# Editing a minibinder against a bacterial HTH-type transcriptional regulator

Target sequence: MEYIEAKNKFIQAWGTLGSSWGINKAMAQIHALLLISPNPLTTEEIMEELKISRGNANMNIRALIDWGIVEKEHRIGERKEFFSTGKDILELARQVSKERRKREIDPILKVLEQIQDVSGENEKLSKEFKNVTGDLRNFTQKVDGVIEKFSKSDKNWFYKLLMKL

Starting binder: SKEEFRRLARRARRLLRRLRRRGGIYPSLIDHLEDIVEDVVAAAEGDDEEDIEEAEDILKAMIRAVEDQ

Predicted starting complex, target first:
């Protein structure tokens, strides 16, 4: 298989895989490009390779930095910023797993914490609400603890997940 | 031991099925826990004792979190 064909297949496959984890396709494709590139890339190089606009590139690069997957660097004497990603697949897997699980749990916890102090005219209604939502908050916090314990494992579980594909 | 690990995996799966049938729990939370069980099982399929012990610890933590529900 020719390199260019293999590169395009990888970028497309990684884009699809990232979408199944809740990462938008452009984010995943930019990350794929940085993974296989031997050197850091500028925004312009990313735009040209993926045929995306500057706005699209900037938005998704910023999101990747927020996820802790991509690093920005400045080079002495250069005005342009360069972007790279770590090649350590285990560390990548840990960061993706942590962010994915938190995005699914944190909104639930935020709501449950906002509503935990309730009052109203009907004390029986308010007490039942507080008990039920308090129990749900406690359970959700326990689930979050399990997810965090799993995310901090330094086993090669991400690699094993990919092999299921 | 692999025997203990497999027993914990079966118990975790059974508890999660019961929670899903009971209702009142967001399906996405149960989906997360089921995903973790399968990832941990996949990680422990080798013969590495450290992998098996870590899988057991995660499964025990999950069982404690859900068995009182």
């Amino acid at each position: 298989m020719e390199y260019i064909e293999a590169k395009n297949k990888f970028i497309q496959a990684w884009g699809t895989l990232g979408s199944s984890w809740g990462i938008n396709k452009a984010m995943a494709q930019i990350h794929a490009l940085l993974l296989i590139s031997p050197n850091p890339l500028t925004t312009e190089e990313i735009m040209e390779e993926l045929k995306i606009s500057r706005g699209n590139a900037n938005m998704n690069i910023r999101a990747l930095i927020d996820w802790g997957i991509v690093e920005k660097e400045h080079r002495i004497g250069e005005r342009k910023e360069f972007f790279s990603t770590g090649k350590d697949i285990l560390e990548l897997a840990r960061q993706v797993s942590k962010e994915r699980r938190k995005r699914e749990i944190d909104p639930i916890l935020k709501v449950l914490e906002q509503i935990q102090d309730v009052s109203g005219e009907n004390e029986k209604l308010s007490k039942e609400f507080k008990n039920v939502t308090g129990d749900l908050r406690n359970f959700t916090q326990k689930v979050d603890g399990v997810i965090e314990k799993f995310s901090k494992s330094d086993k090669n579980w991400f690699y094993k997940l990919l092999m299921k594909l | 031991s692999k025997e203990e690990f497999r027993r914990l995996a079966r118990r975790a799966r059974r508890l999660l099925r019961r929670l899903r049938r009971r209702g009142g729990i967001y399906p996405s939370l149960i989906d997360h826990l089921e995903d973790i069980v399968e990832d941990v099982v996949a990680a422990a399929e080798g013969d590495d004792e450290e992998d098996i012990e870590e899988a057991e610890d995660i499964l025990k933590a999950m069982i404690r979190a859900v068995e009182d529900q």

All structures and changes in binding described here are computed predictions, and none has been checked by experiment.

## Trial 1: I36E

The starting design, our first reference, has no reliably modelled position on the target, so no contacts can be assigned to it. What happens when Ile36, in the binder's second helix, becomes a negatively charged glutamate?

Result: The variant ranks worse and is dropped. Its placement is also uncertain, so contacts cannot explain the difference.

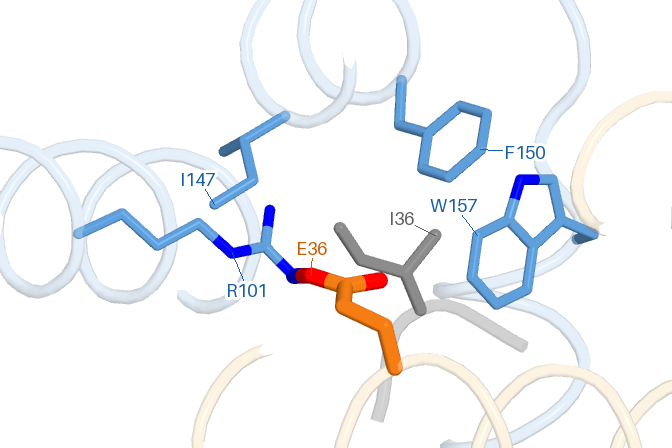
I36E near target Arg101, Ile147, Phe150 and Trp157, with the old side chain gray, the new one orange and target residues blue. Only one of the repeated predictions is pictured each time, with dashes for its possible hydrogen bonds; the text follows the consensus of the predictions, so the two can differ.

## Trial 2: H32F

Binder His32 lies one turn earlier on that helix, also without known partners. How does a nonpolar phenylalanine ring compare?

Result: The predicted effect is negative, and histidine stays. This swap does not give the binder a defined place on the target.

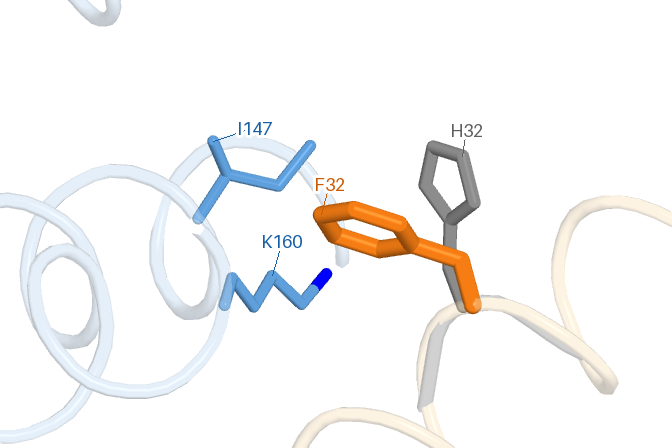
H32F near target Ile147 and Lys160, with the old binder overlaid on the new pose.

## Trial 3: Y26Q

Binder Tyr26, at the start of the second helix, has no assignable contacts either. What if its ring gives way to a flexible, polar glutamine?

Result: This is a poorer predicted binder, so the starting design remains the reference. With neither version reliably docked, the reason is unclear.

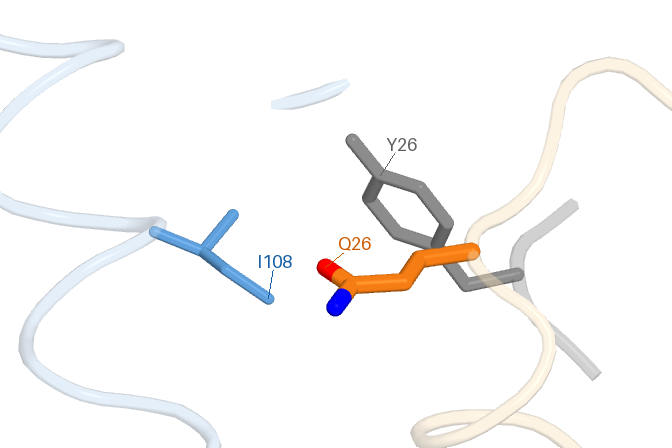
Y26Q beside target Ile108.

## Trial 4: H32W+A43L

Binder His32 and Ala43 lie toward opposite ends of the second helix, neither with established partners. What comes of enlarging them to tryptophan and leucine?

Result: The pair ranks better and becomes the reference, now with a well-defined pose. Trp32 packs against target Arg100, Arg101, Glu104, Ile105 and Ile147, while Leu43 meets target Lys155. A broad indole plausibly suits this mix of isoleucines and the carbon stems of charged residues, though the trial cannot divide the credit between the edits.

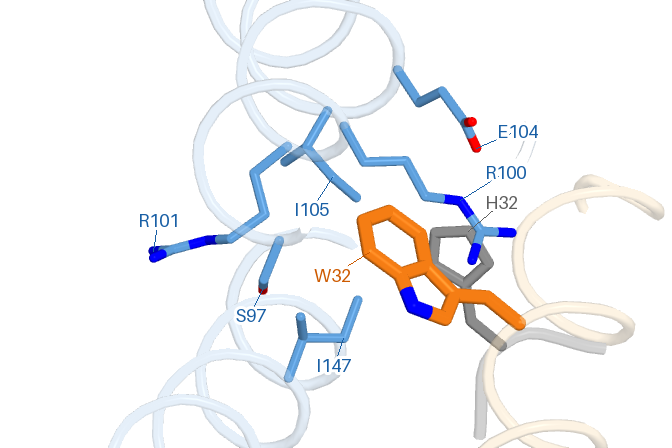
H32W among target Ser97, Arg100, Arg101, Glu104, Ile105 and Ile147.

## Trial 5: D51R+A65V

In the binder's third helix, Asp51 forms a salt bridge with target Lys155, and Ala65 rests against target Lys142. How does the design respond to a reversed charge at the first and a branched valine at the second?

Result: It ranks worse, loses its defined pose and is set aside. Arginine cannot pair with lysine as aspartate does, and valine may crowd a close fit, so either could be responsible.

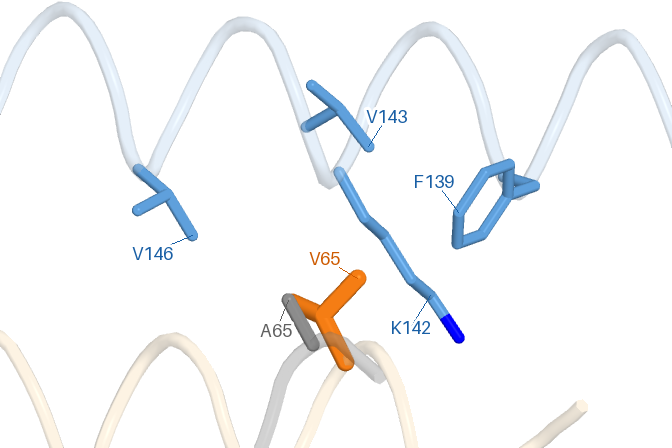
A65V beside target Phe139, Lys142, Val143 and Val146.

## Trial 6: I25K+W32F+E38G+L43A

Binder Ile25, in a loop, touches target Phe139. On the second helix, Trp32 covers the patch around target Ile105 and Ile147, Glu38 has no lasting partner, and Leu43 touches target Lys155. What follows from placing lysine in the loop and shrinking the other three?

Result: The predicted effect is strongly negative, and the reference stands. The variant has no dependable pose. Reduced nonpolar packing and a helix loosened by glycine are both plausible causes.

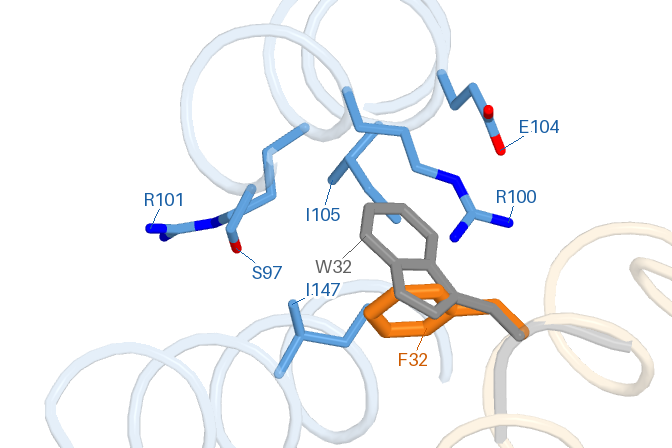
W32F overlaid on the earlier pose, near target Arg100, Arg101, Glu104, Ile105 and Ile147.

## Trial 7: D51R

Binder Asp51 still pairs with target Lys155 in the reference. What does arginine do here on its own?

Result: The edit gives a poorer predicted binder and is not kept. Arg51 packs against and hydrogen-bonds to target Asn156, and binder Tyr26 gains target Leu136. However, both the salt bridge and binder Leu43's contact with Lys155 disappear, apparently a poor trade in this pose. The binder does stay docked, which suggests that A65V contributes to the lost pose in trial 5.

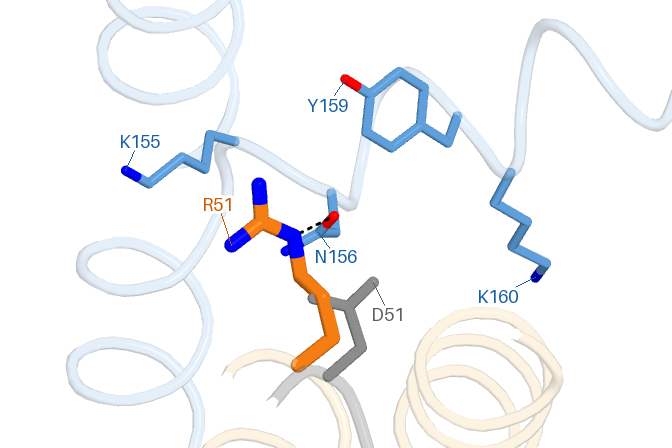
D51R near target Lys155, Asn156, Tyr159 and Lys160.

## Trial 8: G23S+D31N+W32F+L43A

Binder Gly23, in the loop, and Asp31, in the second helix, make no consistent target contact. Trp32 lies against target Ile105 and its neighbors, and Leu43 against target Lys155. What if the first two become serine and asparagine while the latter two shrink?

Result: The variant ranks far worse, cannot be placed reliably and is discarded. It shares W32F and L43A with trial 6, which casts suspicion on those edits without isolating either.

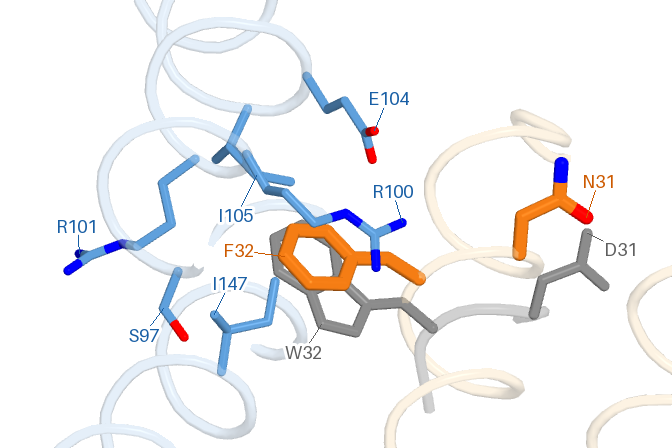
W32F and D31N near target Arg100, Arg101, Glu104, Ile105 and Ile147.

## Trial 9: I36N+I58V

Binder Ile36 packs against target Ile147 and Phe150, while Ile58, on the third helix, meets target Lys149 and Phe150. How do a polar asparagine and a shorter valine fare in their places?

Result: They make a much poorer predicted binder with no settled pose, so both isoleucines stay. The edits probably erode nonpolar packing around Phe150 from both sides, and an amide is poorly suited to burial against hydrocarbon.

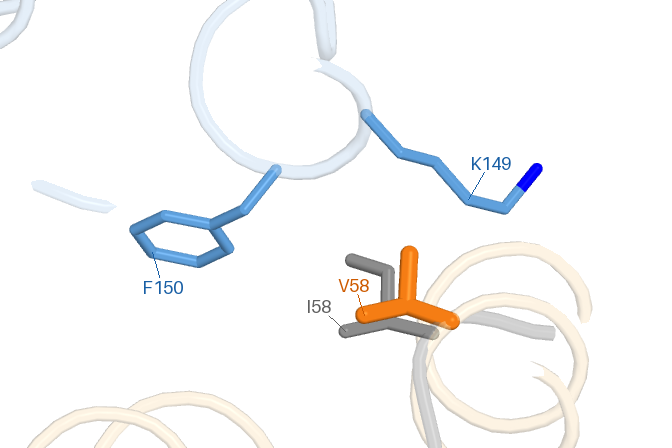
I58V overlaid on the earlier pose, beside target Lys149 and Phe150.

## Trial 10: L29F+E38H

On the second helix, binder Leu29 contacts target Ile105 and Val143, whereas Glu38 has no regular partner. What is the effect of introducing phenylalanine and histidine, respectively?

Result: The predicted effect is large and negative, the pose becomes uncertain, and the reference is unchanged. A rigid phenyl ring may not fit where leucine does, although a contribution from His38 cannot be excluded.

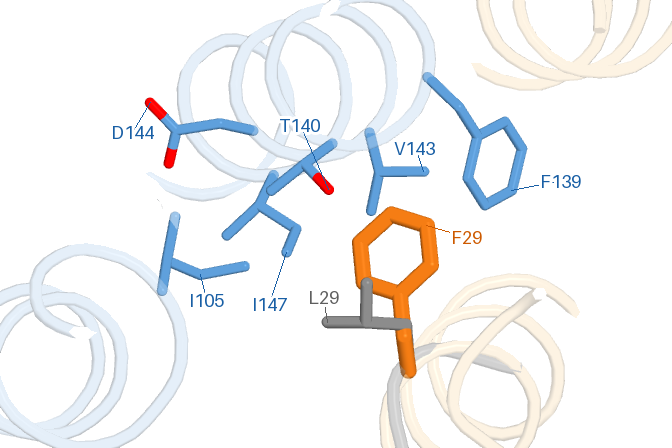
L29F overlaid on the earlier pose, near target Ile105, Phe139, Thr140, Val143 and Ile147.

## Trial 11: W32H+D57E

Binder Trp32 spans target Arg100, Arg101, Glu104, Ile105 and Ile147, while Asp57, in the third helix, only grazes target Lys149. What happens when histidine returns and the acid is lengthened?

Result: This variant ranks worse and is not adopted. His32 keeps Arg100 and Ile147 and hydrogen-bonds to Glu104, but no longer packs against Arg101 or Ile105. Glu57 still only brushes Lys149. The smaller ring's reduced coverage is the likelier cause, in keeping with the phenylalanine variants.

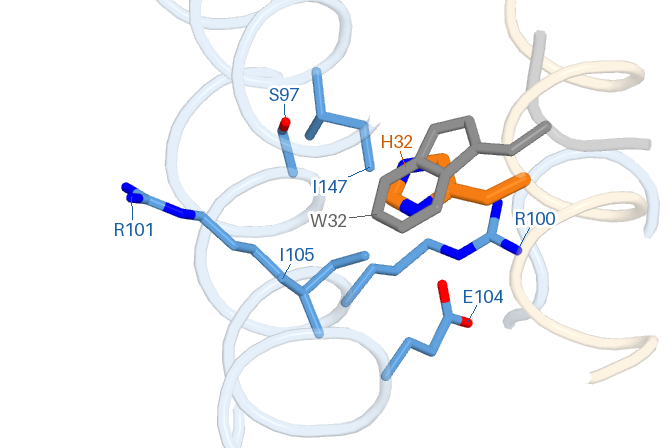
W32H among target Ser97, Arg100, Arg101, Glu104, Ile105 and Ile147.

## Trial 12: I25M+Y26L+E50D+A61D

Binder Ile25 and Tyr26 touch target Phe139 and Ile108, respectively. In the third helix, Glu50 pairs with target Lys155 and Ala61 rests on target Lys149. How do two nonpolar replacements and two aspartates add up?

Result: The design ranks about the same, and the reference is retained. Met25 and Leu26 keep the old partners. The shorter Asp50 hardly reaches Lys155, but Asp61 packs against Lys149 and forms a salt bridge with it. The lost and gained charge pairs may offset each other.

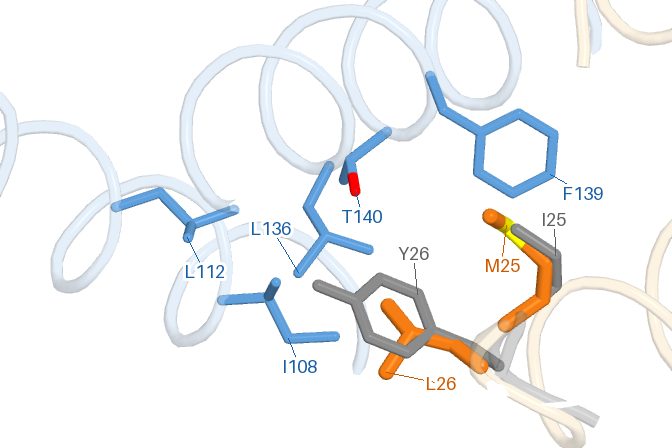
Y26L and I25M near target Ile108, Leu112, Leu136, Phe139 and Thr140.

## Trial 13: E38W+A65R

Binder Glu38 has no persistent target contact, and Ala65 sits against target Lys142. What does a much larger side chain at each position bring?

Result: The pair ranks far worse, leaves no reliable pose and is dropped. Arginine would put bulk and positive charge beside Lys142. Together with trial 5, this hints that position 65 prefers a small residue, though it changes alone in neither trial.

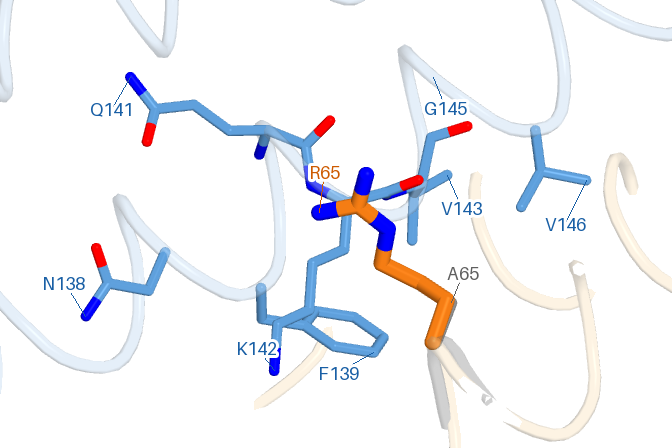
A65R overlaid on the earlier pose, near target Phe139, Lys142, Val143 and Val146.

## Trial 14: E38G+L43A

Binder Glu38 lacks a steady partner, while Leu43 lies against target Lys155. What if these become glycine and alanine, with the rest of the second helix untouched?

Result: The predicted effect is negative, and neither edit is kept. Gly38 remains out of steady contact, and Ala43 meets target Trp157 instead. Reduced packing or a more flexible helix could explain the cost. Since the pose survives, the larger loss in trial 6 probably also involves I25K or W32F.

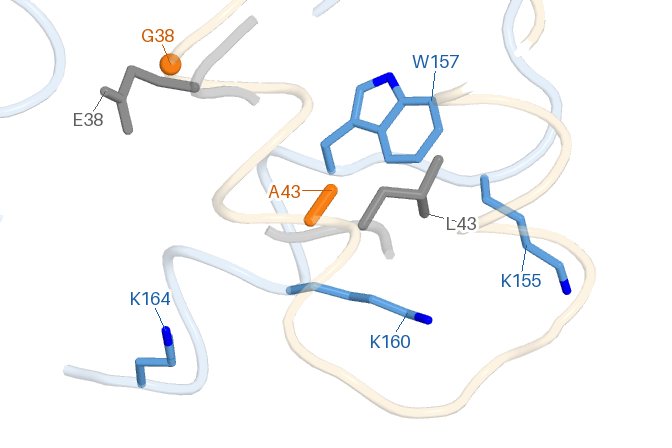
L43A and E38G near target Lys155, Trp157, Lys160 and Lys164.

## Trial 15: P27A+D39W+D51R+D68S

In the binder's second helix, Pro27 has no stable contact and Asp39 lies against target Phe150. In the third, Asp51 pairs with target Lys155 and Asp68 has no stable contact. What happens when the proline and all three acids are replaced?

Result: The combination is a better predicted binder and becomes the reference. Trp39 packs against target Ala93 and Phe150, Arg51 forms a salt bridge with target Asp88, and Ser68 hydrogen-bonds to target Lys142. Ala27 still has no regular partner.

The pose also shifts. Binder Ile25 moves from target Phe139 to Leu136, binder Tyr26 leaves target Ile108 for Leu136 and Phe139, and binder Leu43 loses target Lys155.

An indole should suit the nonpolar surface at Phe150 better than an acid, but no edit can be credited individually. Arg51, unfavorable alone, has an oppositely charged partner in this setting.

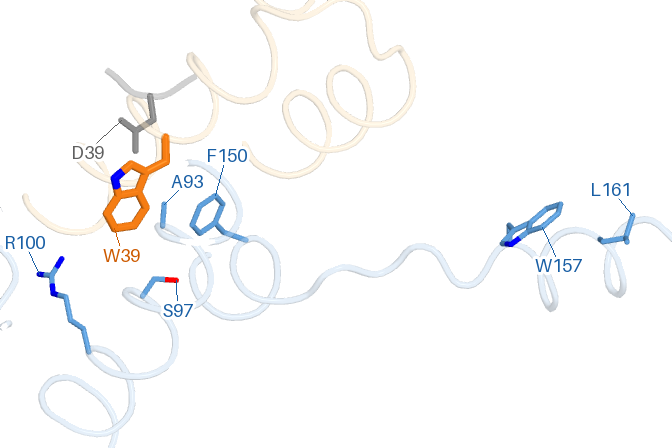
D39W near target Ala93, Ser97, Arg100, Phe150, Trp157 and Leu161.

## Trial 16: E3R+D35E

Binder Glu3, in the first helix, makes no sustained target contact, while Asp35, in the second, forms a salt bridge with target Arg100. How does reversing the first charge and extending the second play out?

Result: The variant ranks better, and both edits carry forward. Glu35 keeps the salt bridge, Arg3 has no steady partner, and binder Trp39 gains contact with target Leu90. The longer acid may let the helix settle more comfortably, although Arg3 could also act indirectly.

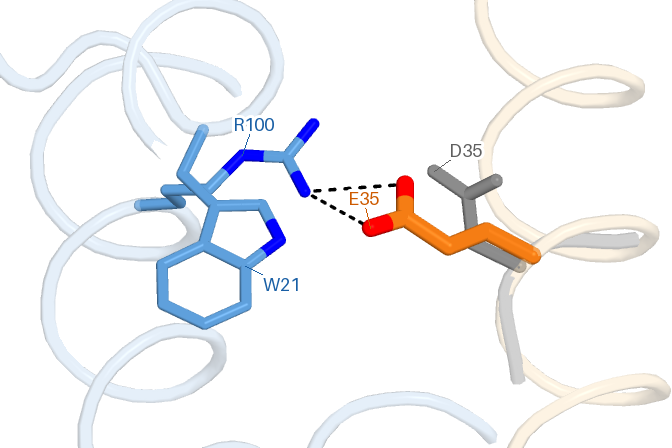
D35E near target Trp21 and Arg100.

## Trial 17: V37A

Binder Val37 sits in the second helix without a lasting target contact. What does trimming it to alanine do?

Result: The predicted effect is positive, making this the reference. Ala37 has no steady target contact either, though binder Ser68 now packs against target Lys142. Contacts explain little here. Alanine favors helices more than valine does, so the benefit may arise within the binder.

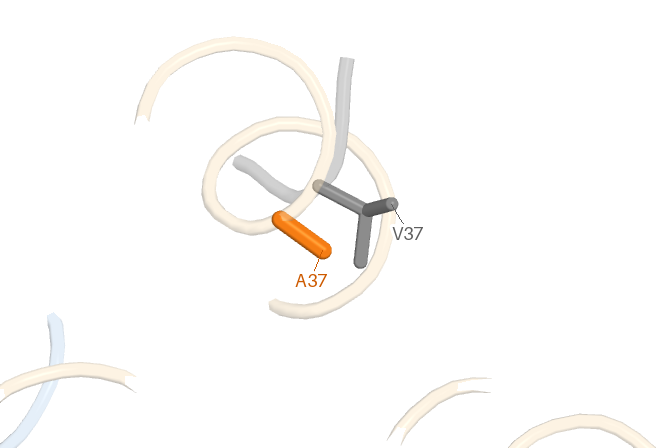
V37A, with no target residue close enough to be drawn.

## Trial 18: V66G

Binder Val66, near the end of the third helix, makes only glancing contact with target Phe139. What happens when its side chain is removed?

Result: The variant is a much poorer predicted binder, and valine stays. Gly66 has no regular target contact. Elsewhere, binder Leu19 loses target Phe139, and binder Trp32 loses both its packing against target Ser97 and its hydrogen bond to target Glu104. These distant changes suggest that valine supports the helical bundle, which glycine may loosen.

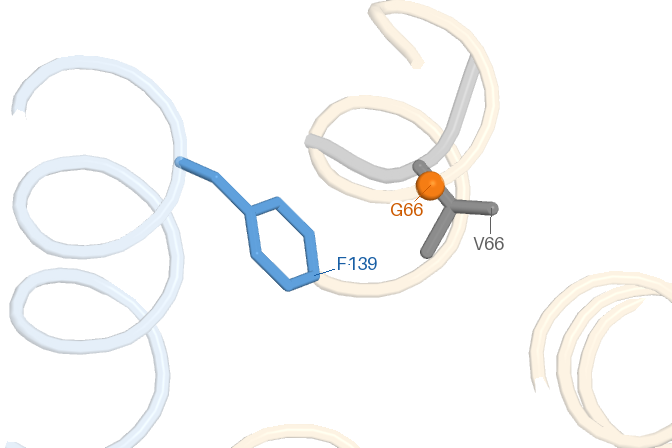
V66G beside target Phe139.

## The final design

The best design overall is the reference from trial 17, which carries E3R+P27A+H32W+D35E+V37A+D39W+A43L+D51R+D68S. It ranks far better than the start and has a confidently predicted interface.

Final binder: SKREFRRLARRARRLLRRLRRRGGIYASLIDWLEEIAEWVVALAEGDDEERIEEAEDILKAMIRAVESQ

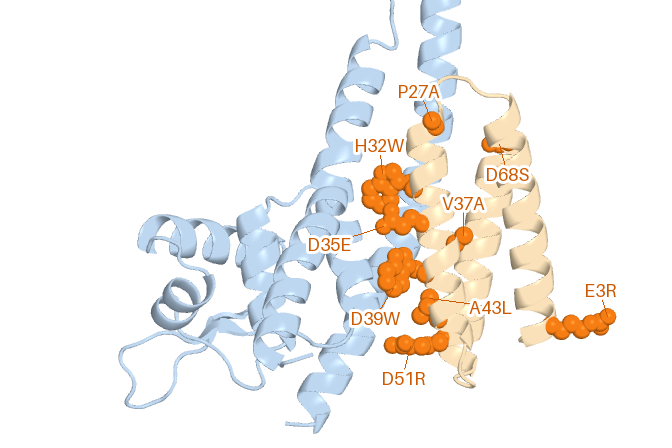
The whole final complex, with the target pale blue, the binder pale orange and side chains that differ from the start as orange spheres.

## What this target wants from a binder

The predictions favor a largely nonpolar face, built mainly from the binder's second and third helices. Position 32 has the most support for a specific residue: tryptophan covers target Ser97, Arg100, Arg101, Ile105 and Ile147 and hydrogen-bonds to Glu104. Binder Trp39 covers target Ile89, Leu90, Ala93 and Phe150, with binder Leu43 also reaching Leu90.

Medium-sized nonpolar residues fill the middle. Binder Leu29, Leu33, Ile36, Ile58 and Met62 together cover the target helix bearing Phe139, Val143, Val146, Ile147 and Phe150. At one end, binder Leu19, Ile25 and Tyr26 gather around target Leu136 and Phe139.

The modelled interface also uses acids opposite the target's arginines. Binder Glu35 pairs with target Arg100, and binder Glu54 pairs with target Arg94 while hydrogen-bonding to Ser153. Small residues at binder positions 65 and 68 lie against target Lys142.

The predictions argue against smaller rings at binder position 32, polar or shorter residues at 36 and 58, and added bulk at 29 or 65, though much of this evidence comes from combined edits. They also favor care with residues that hardly meet the target: alanine is preferred to valine at 37, while glycine at 66 carries a large predicted cost.